# Shaping a minibinder against a DUF3783 protein

The surface covered by this binder consisted of two helices and a stretch of β-strand on a DUF3783 domain-containing protein from Thermotogota. It presented nonpolar side chains, several charged ones, and strand backbone available for hydrogen bonding.

Target sequence: MGSENPLVLYYTESEEEKRIVEEFFINYETIDCTGLEEKKLDSIISGEIEKASHKKWSSNHYSFMIFHKMESKEILEILKHIRQVSKSEWIFATTTENNLNWVLKDLLKELIEEHRNMHNIR

Starting binder, 76 residues: SKELGERLFRRVLREMGLEDVAKSSPEASSAARIVMTVAAPEVEKRRKAAGEGELSDEEFIRRFDEVLAEFMEILN

A model of the two together, with the target as the first chain:
């Protein structure tokens, strides 16, 4: 799996949502990040995808989709489709130079907090 | 700045018709956030391609609206 190609990383605890992703993304490179919560994002992208044997973290029903090196137009088309077919609360992000060094669970926690802050700015 | 980010987010919510729904729908709010996240870097990309210096917040917002209009054609 090459880091130079567009890639969709996803994390969901819902089997229904996994099926939706598998059907929609059949022609894309994807990584199911379940079990990779303790790994750095750049390590996952580089192919360090050995799954942990015990789950230590829960996304509290949130699902995540993280786009790596994907063009804005394609991200928007994916967003359009997912909003039409999904029943889950998907949180979307892109990889950045900064967040590639984050441990996955820390990034997901930050995305949850960022979502709350956009709604609850004091 | 935080104020600029909030202004951009609210403009996306308005263009997507999500101002009310996003108050009770994390999905709708997240959708608007990703649109903002892809549109704002496009403004910076165009600025750099034009060889321009730093934009004021108001000029950034004006160009953001242009990018956003283009992106909404994809979404609609």
């Amino acid at each position: 799996m090459g880091s130079e190609n567009p890639l969709v990383l996803y994390y969901t605890e819902s089997e229904e949502e996994k099926r939706i992703v598998e059907e929609f993304f059949i022609n894309y490179e994807t990584i199911d990040c379940t079990g990779l919560e303790e790994k750095k994002l750049d390590s996952i992208i580089s192919g360090e995808i050995e799954k942990a044997s015990h789950k230590k973290w829960s996304s509290n029903h949130y699902s995540f989709m993280i786009f790596h090196k994907m063009e804005s137009k394609e991200i928007l088309e994916i967003l359009k489709h997912i909003r039409q077919v999904s029943k889950s609360e998907w949180i979307f992000a892109t990889t950045t130079e900064n967040n590639l060094n984050w441990v996955l669970k820390d990034l997901l926690k930050e995305l949850i907090e960022e979502h709350r802050n956009m709604h609850n700015i004091r | 700045s935080k104020e600029l980010g909030e202004r951009l987010f609210r403009r996306v919510l308005r263009e997507m018709g999500l101002e009310d729904v996003a108050k009770s729908s994390p999905e709708a709010s997240s959708a608007a956030r990703i649109v903002m996240t892809v549109a704002a870097p496009e403004v910076e990309k165009r600025r750099k391609a034009a060889g321009e210096g730093e934009l004021s917040d108001e000029e950034f917002i004006r160009r953001f609206d242009e990018v956003l209009a283009e992106f909404m054609e994809i979404l609609n």

All structures and outcomes here were computed rather than measured, so each ranking is a prediction.

At the start, the binder's second helix lay against the target strand around Phe92 and touched both target helices. Its third helix covered target Leu76, while its first met target Met118 and Ile121. Each mutant was compared with the reference, meaning the best design up to that point.

## 1. Positions 34, 74 and 75

With arginine in place of Ile34, tyrosine in place of Ile74 and serine in place of Leu75, the binder ranked far worse. Ile34 had rested against target Leu79, Phe92 and Ala93, and the other two had both touched target Leu76. The mutant could not be placed reliably, so its contacts were unknown. A charge on a nonpolar patch and disturbed packing around Leu76 were plausible causes, but their effects could not be separated.

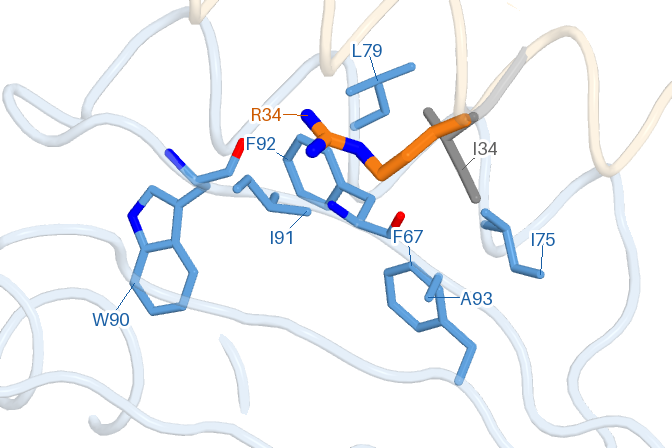
Arginine (orange) in place of Ile34 (gray), overlaid on the earlier pose, with target residues including Leu79, Phe92 and Ala93 in blue. Only one of the repeated predictions is pictured each time, with dashes for its possible hydrogen bonds; the text counts only contacts that most of the models share.

## 2. Positions 18, 71 and 75

Phenylalanine in place of Leu18, histidine in place of Phe71 and phenylalanine in place of Leu75 together ranked far worse. In the reference, Leu18 only grazed target Arg83, whereas Phe71 and Leu75 shared target Leu76. No dependable binding arrangement emerged. The changes in polarity and shape may have spoiled the third helix's fit, and the starting design remained the reference.

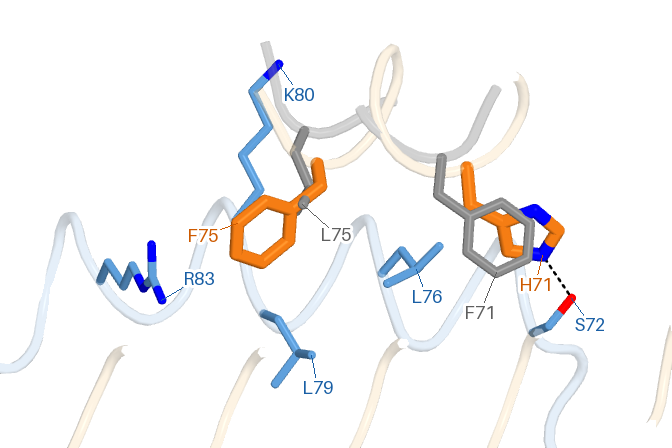
Histidine in place of Phe71 and phenylalanine in place of Leu75, with target Ser72, Leu76, Leu79, Lys80 and Arg83.

## 3. Positions 27, 28 and 29

The mutant carrying leucine in place of Glu27, aspartate in place of Ala28 and leucine in place of Ser29 ranked far better. Glu27 had formed a salt bridge with target Arg83. Leu27 still lay against that arginine and also reached target Trp90 and Phe92, while Asp28 took over the salt bridge from a position that had made no lasting contact. Leu29 settled against target Met118 and His119, where serine had only brushed the surface.

The combination probably buried more nonpolar surface while keeping a charged partner for Arg83, although no single replacement could be credited. All three were carried forward in the new reference.

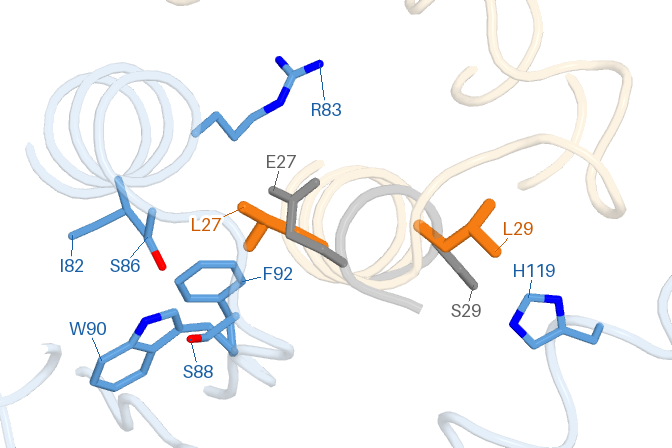
Leucines in place of Glu27 and Ser29, with target residues including Arg83, Trp90, Phe92 and His119.

## 4. Position 34

Tyrosine in place of Ile34 ranked worse. The ring kept isoleucine's contacts with target Leu79, Phe92 and Ala93, added Phe67 and Ile75, and hydrogen-bonded to Thr94. However, binder Ser30 lost its hydrogen bond to the backbone of target Phe92, and binder Phe71 lost touch with target Ser72. The extra bulk may have cost more in the surrounding fit than it gained locally.

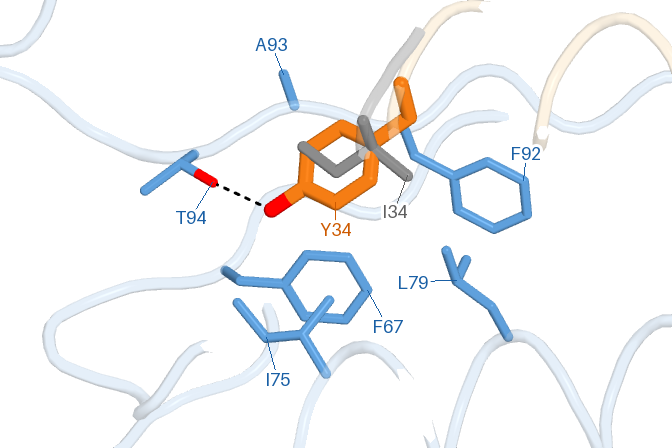
Tyrosine in place of Ile34, with target Phe67, Ile75, Leu79, Phe92, Ala93 and Thr94.

## 5. Position 34

Glutamine in place of Ile34 left the ranking about the same. It stayed against target Leu79 and Phe92, gave up Ala93, and formed a hydrogen bond to the backbone of Trp90. A neutral side chain of moderate size seemed acceptable here, perhaps because its polar end found a partner. The reference kept isoleucine.

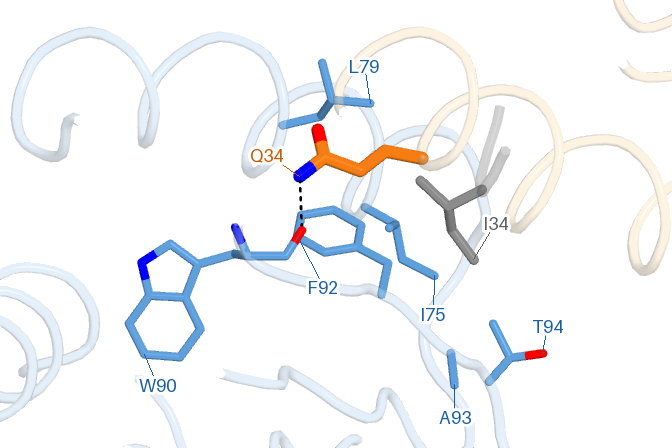
Glutamine in place of Ile34, with target residues including Leu79, Trp90 and Phe92.

## 6. Position 10

With glutamine in place of Arg10, the ranking was essentially unchanged. This first-helix arginine had sat near target Arg122, another positive charge. Glutamine removed that pairing but made no stable contact, and binder Phe9 slipped off target Ile121. Any repulsion was probably weak, and Arg10 stayed.

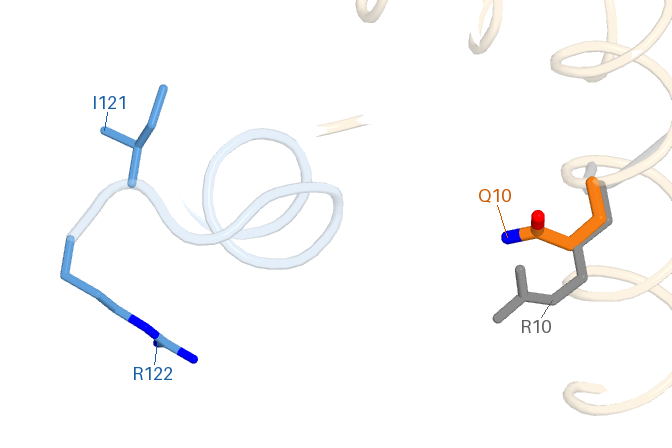
Glutamine in place of Arg10, with target Ile121 and Arg122.

## 7. Positions 30, 31 and 37

Combining proline in place of Ser30, isoleucine in place of Ala31 and isoleucine in place of Thr37 gave a far worse ranking. Ser30 had hydrogen-bonded to the backbone of target Trp90 and Phe92, Ala31 had touched target Arg83, and Thr37 had skimmed target Thr94.

The mutant bound in a different pose in the model, with Pro30 on target Ala93, Thr94 and Leu111, Ile31 near target Glu114, and Ile37 on target Ser72 and Thr94. Proline lacks serine's hydroxyl and tends to distort helices, and isoleucine needs more room than alanine. Either could have helped dislodge the second helix.

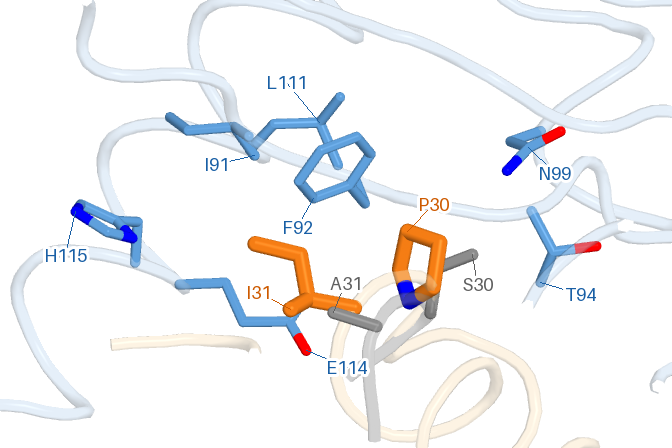
Proline in place of Ser30 and isoleucine in place of Ala31, with the old binder overlaid on the new pose and target residues including Ile91, Thr94 and Glu114.

## 8. Position 33

Lysine in place of Arg33 ranked level with the reference. Both side chains formed a salt bridge with target Glu114 and leaned on target Met118. A positive charge on a long, flexible chain appeared sufficient in either form, and arginine was retained.

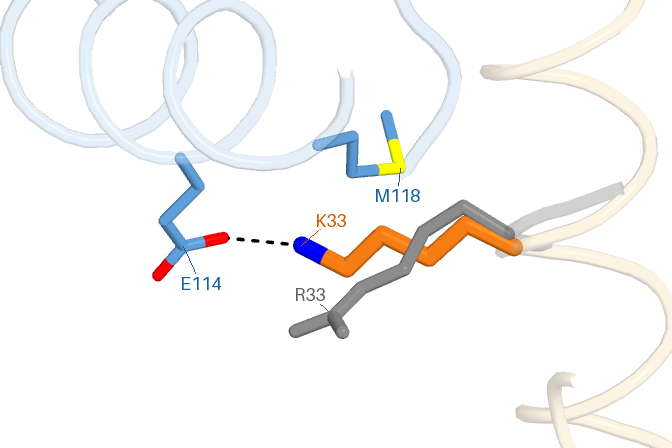
Lysine in place of Arg33, with target Glu114 and Met118.

## 9. Position 10

The ranking held steady with lysine in place of Arg10. Lysine kept the positive charge but no longer sat close to target Arg122, and it found no other partner. Like glutamine, it suggested that this position contributed little, and it was not adopted.

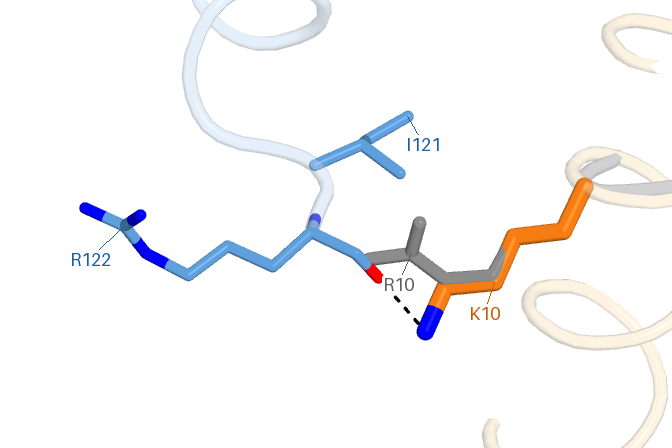
Lysine in place of Arg10, with target Ile121 and Arg122.

## 10. Position 71

Tryptophan in place of Phe71 made no appreciable difference to the ranking. The larger ring covered the same target residues, Ser72 and Leu76. This third-helix site apparently had room for more bulk without rewarding it, so phenylalanine remained.

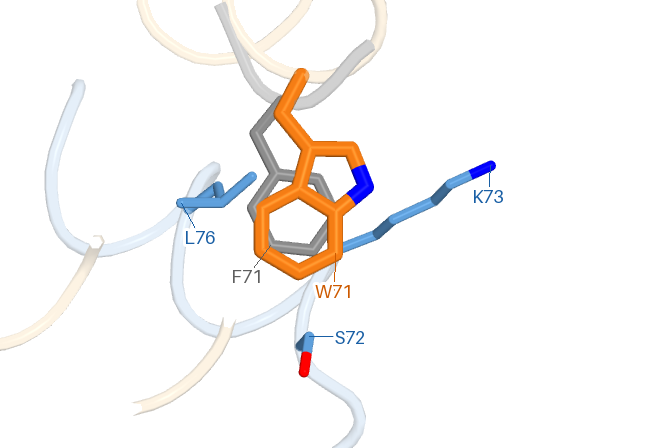
Tryptophan in place of Phe71, with target Ser72, Lys73 and Leu76.

## 11. Position 34

The mutant with glutamate in place of Ile34 ranked far worse. Glutamate still touched target Leu79 and Phe92 and even formed a salt bridge with Arg83, but it left Ala93 and the binder shifted. Binder Leu27 came off Arg83, and binder Pro26 came off target Glu89. Because the similarly sized glutamine had been tolerated, the likely problem was charge: removing water from a carboxylate beside nonpolar residues is costly.

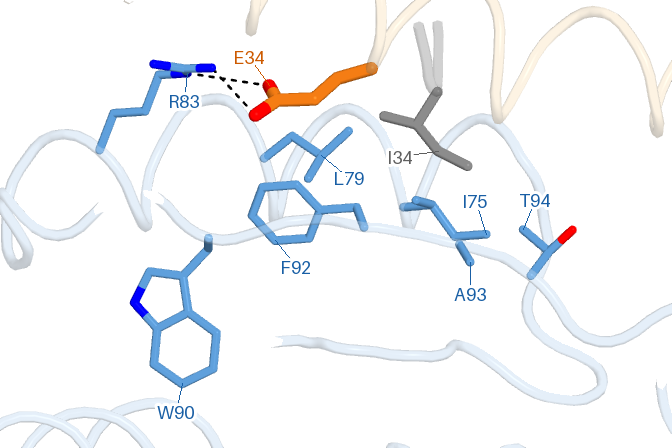
Glutamate in place of Ile34, with target residues including Leu79, Arg83 and Phe92.

## 12. Position 9

With tyrosine in place of Phe9, the binder ranked about the same. Either ring rested on target Met118 and Ile121, and the added hydroxyl gained no partner on the target. The ring itself presumably supplied the contact, and Phe9 was kept.

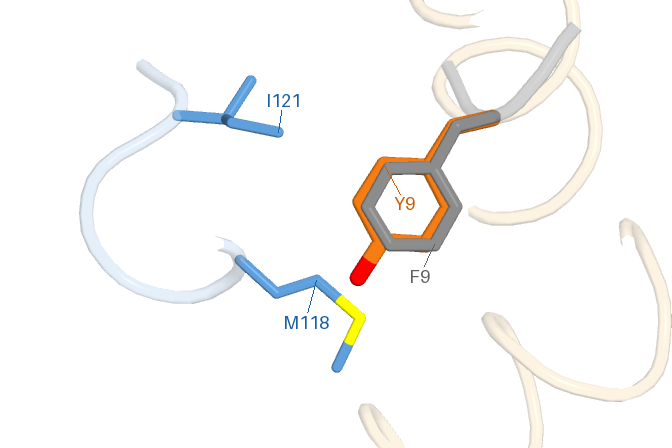
Tyrosine in place of Phe9, with target Met118 and Ile121.

## 13. Position 41

Glutamine in place of Pro41 ranked better. Proline had made no persistent contact, whereas glutamine hydrogen-bonded to target Thr94. Nearby, binder Val38 met target Ile75 and binder Lys45 formed a salt bridge with target Glu71. Binder Ser30 exchanged its hydrogen bond to the backbone of target Phe92 for one to His115.

The benefit may have come from the new contacts, from a more regular second helix once proline was gone, or from both. This mutant became the reference.

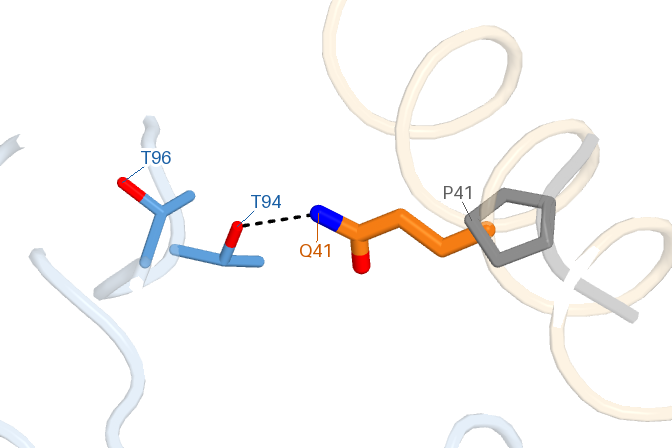
Glutamine in place of Pro41, with target Thr94 and Thr96.

## 14. Positions 26, 27 and 75

Tyrosine in place of Pro26, tyrosine in place of Leu27 and valine in place of Leu75 ranked far worse as a set. Tyr26 kept target Glu89 but traded His119 for Tyr62 and His115. Tyr27 kept target Arg83 and Phe92, left Ser86 and Trp90, and reached Ile82 and the backbone of Leu79. The shorter Val75 held target Leu76 but lost Lys80.

Crowding by two adjacent rings or thinner packing on the third helix might have outweighed the new contacts, but the contacts alone did not settle the cause.

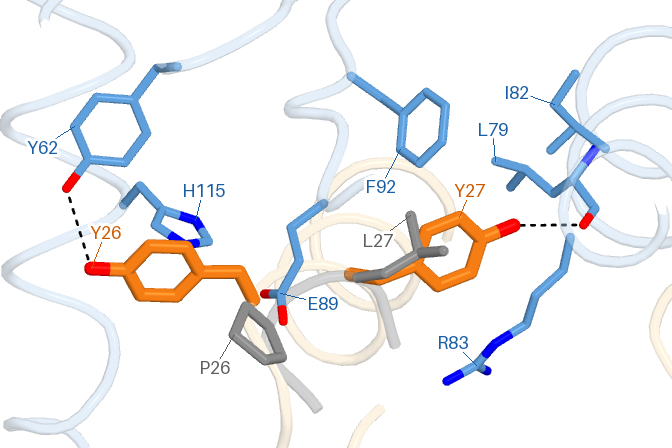
Tyrosines in place of Pro26 and Leu27, with target residues including Tyr62, Arg83, Glu89 and Phe92.

## 15. Positions 28, 45 and 71

With glutamate in place of Asp28, glutamate in place of Lys45 and threonine in place of Phe71, the ranking was far worse. Glu28 preserved the salt bridge to target Arg83. The charge reversal at position 45 removed the bridge to target Glu71, and Thr71 touched target Leu76 but no longer Ser72. Binder Gln41 also lost its bond to target Thr94. The reversed charge and the missing ring were the likelier causes, though this mutant isolated neither.

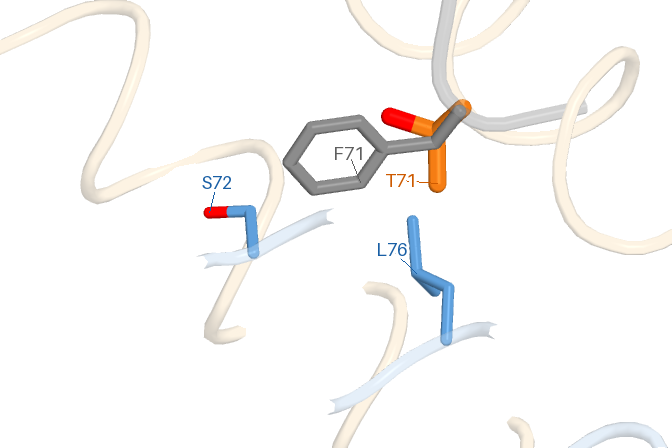
Threonine in place of Phe71, with target Ser72 and Leu76.

## 16. Position 71

Asparagine in place of Phe71 ranked worse. Like threonine, it kept target Leu76 and lost Ser72, and the backbone of binder Asn76 also lost its hydrogen bond to target Lys80. Since tryptophan had been tolerated, the site seemed to prefer a broad nonpolar face to a small polar group.

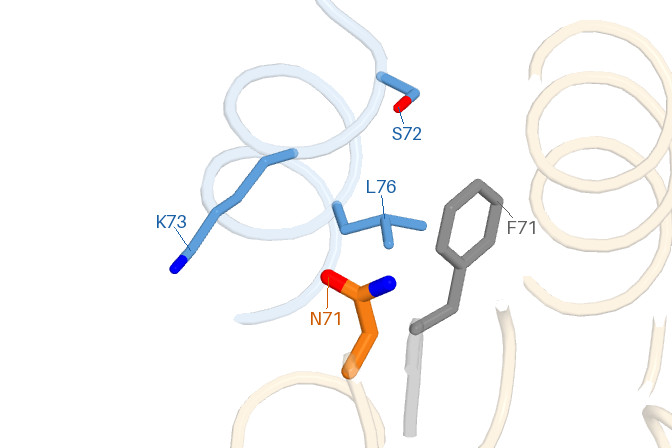
Asparagine in place of Phe71, with target Ser72, Lys73 and Leu76.

## The resulting design

Mutant 13 was the best overall, combining Leu27, Asp28, Leu29 and Gln41. It ranked far better than the start, and its interface was predicted with confidence.

Final sequence: SKELGERLFRRVLREMGLEDVAKSSPLDLSAARIVMTVAAQEVEKRRKAAGEGELSDEEFIRRFDEVLAEFMEILN

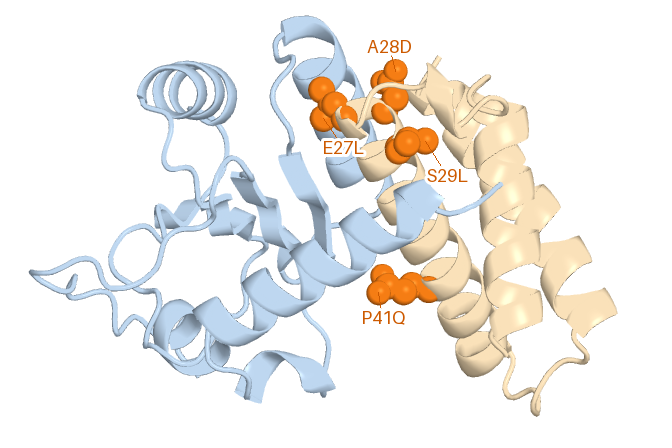
The whole final complex, with the target pale blue, the binder pale orange and the side chains that differ from the start as orange spheres.

## What this target wants from a binder

The predictions favored a second helix that paired nonpolar packing with well-placed polar groups. As a set, binder Leu27 covered target Trp90 and Phe92, Asp28 paired with target Arg83, and Leu29 met target His119. Small residues followed, with binder Ser30 bonding to the target strand and Ala31 resting on Arg83. Position 34 did best with a medium-sized, uncharged side chain, either isoleucine or glutamine. Farther along, glutamine was preferred to proline at 41, and positive residues at 33 and 45 matched target Glu114 and Glu71.

On the third helix, the predictions favored a large aromatic residue at 71, with Ile74 and Leu75 completing the cover over target Leu76. The first helix accepted phenylalanine or tyrosine at 9 and was indifferent to the replacements tried at 10.

The clearest things to avoid were glutamate or tyrosine at 34 and asparagine at 71. Arginine at 34, proline at 30, added bulk at 26, 27 or 31, an acid at 45 and replacements of Leu75 were also suspect, but appeared only in combinations. An added hydrogen bond or salt bridge did not ensure a better ranking when the surrounding fit suffered.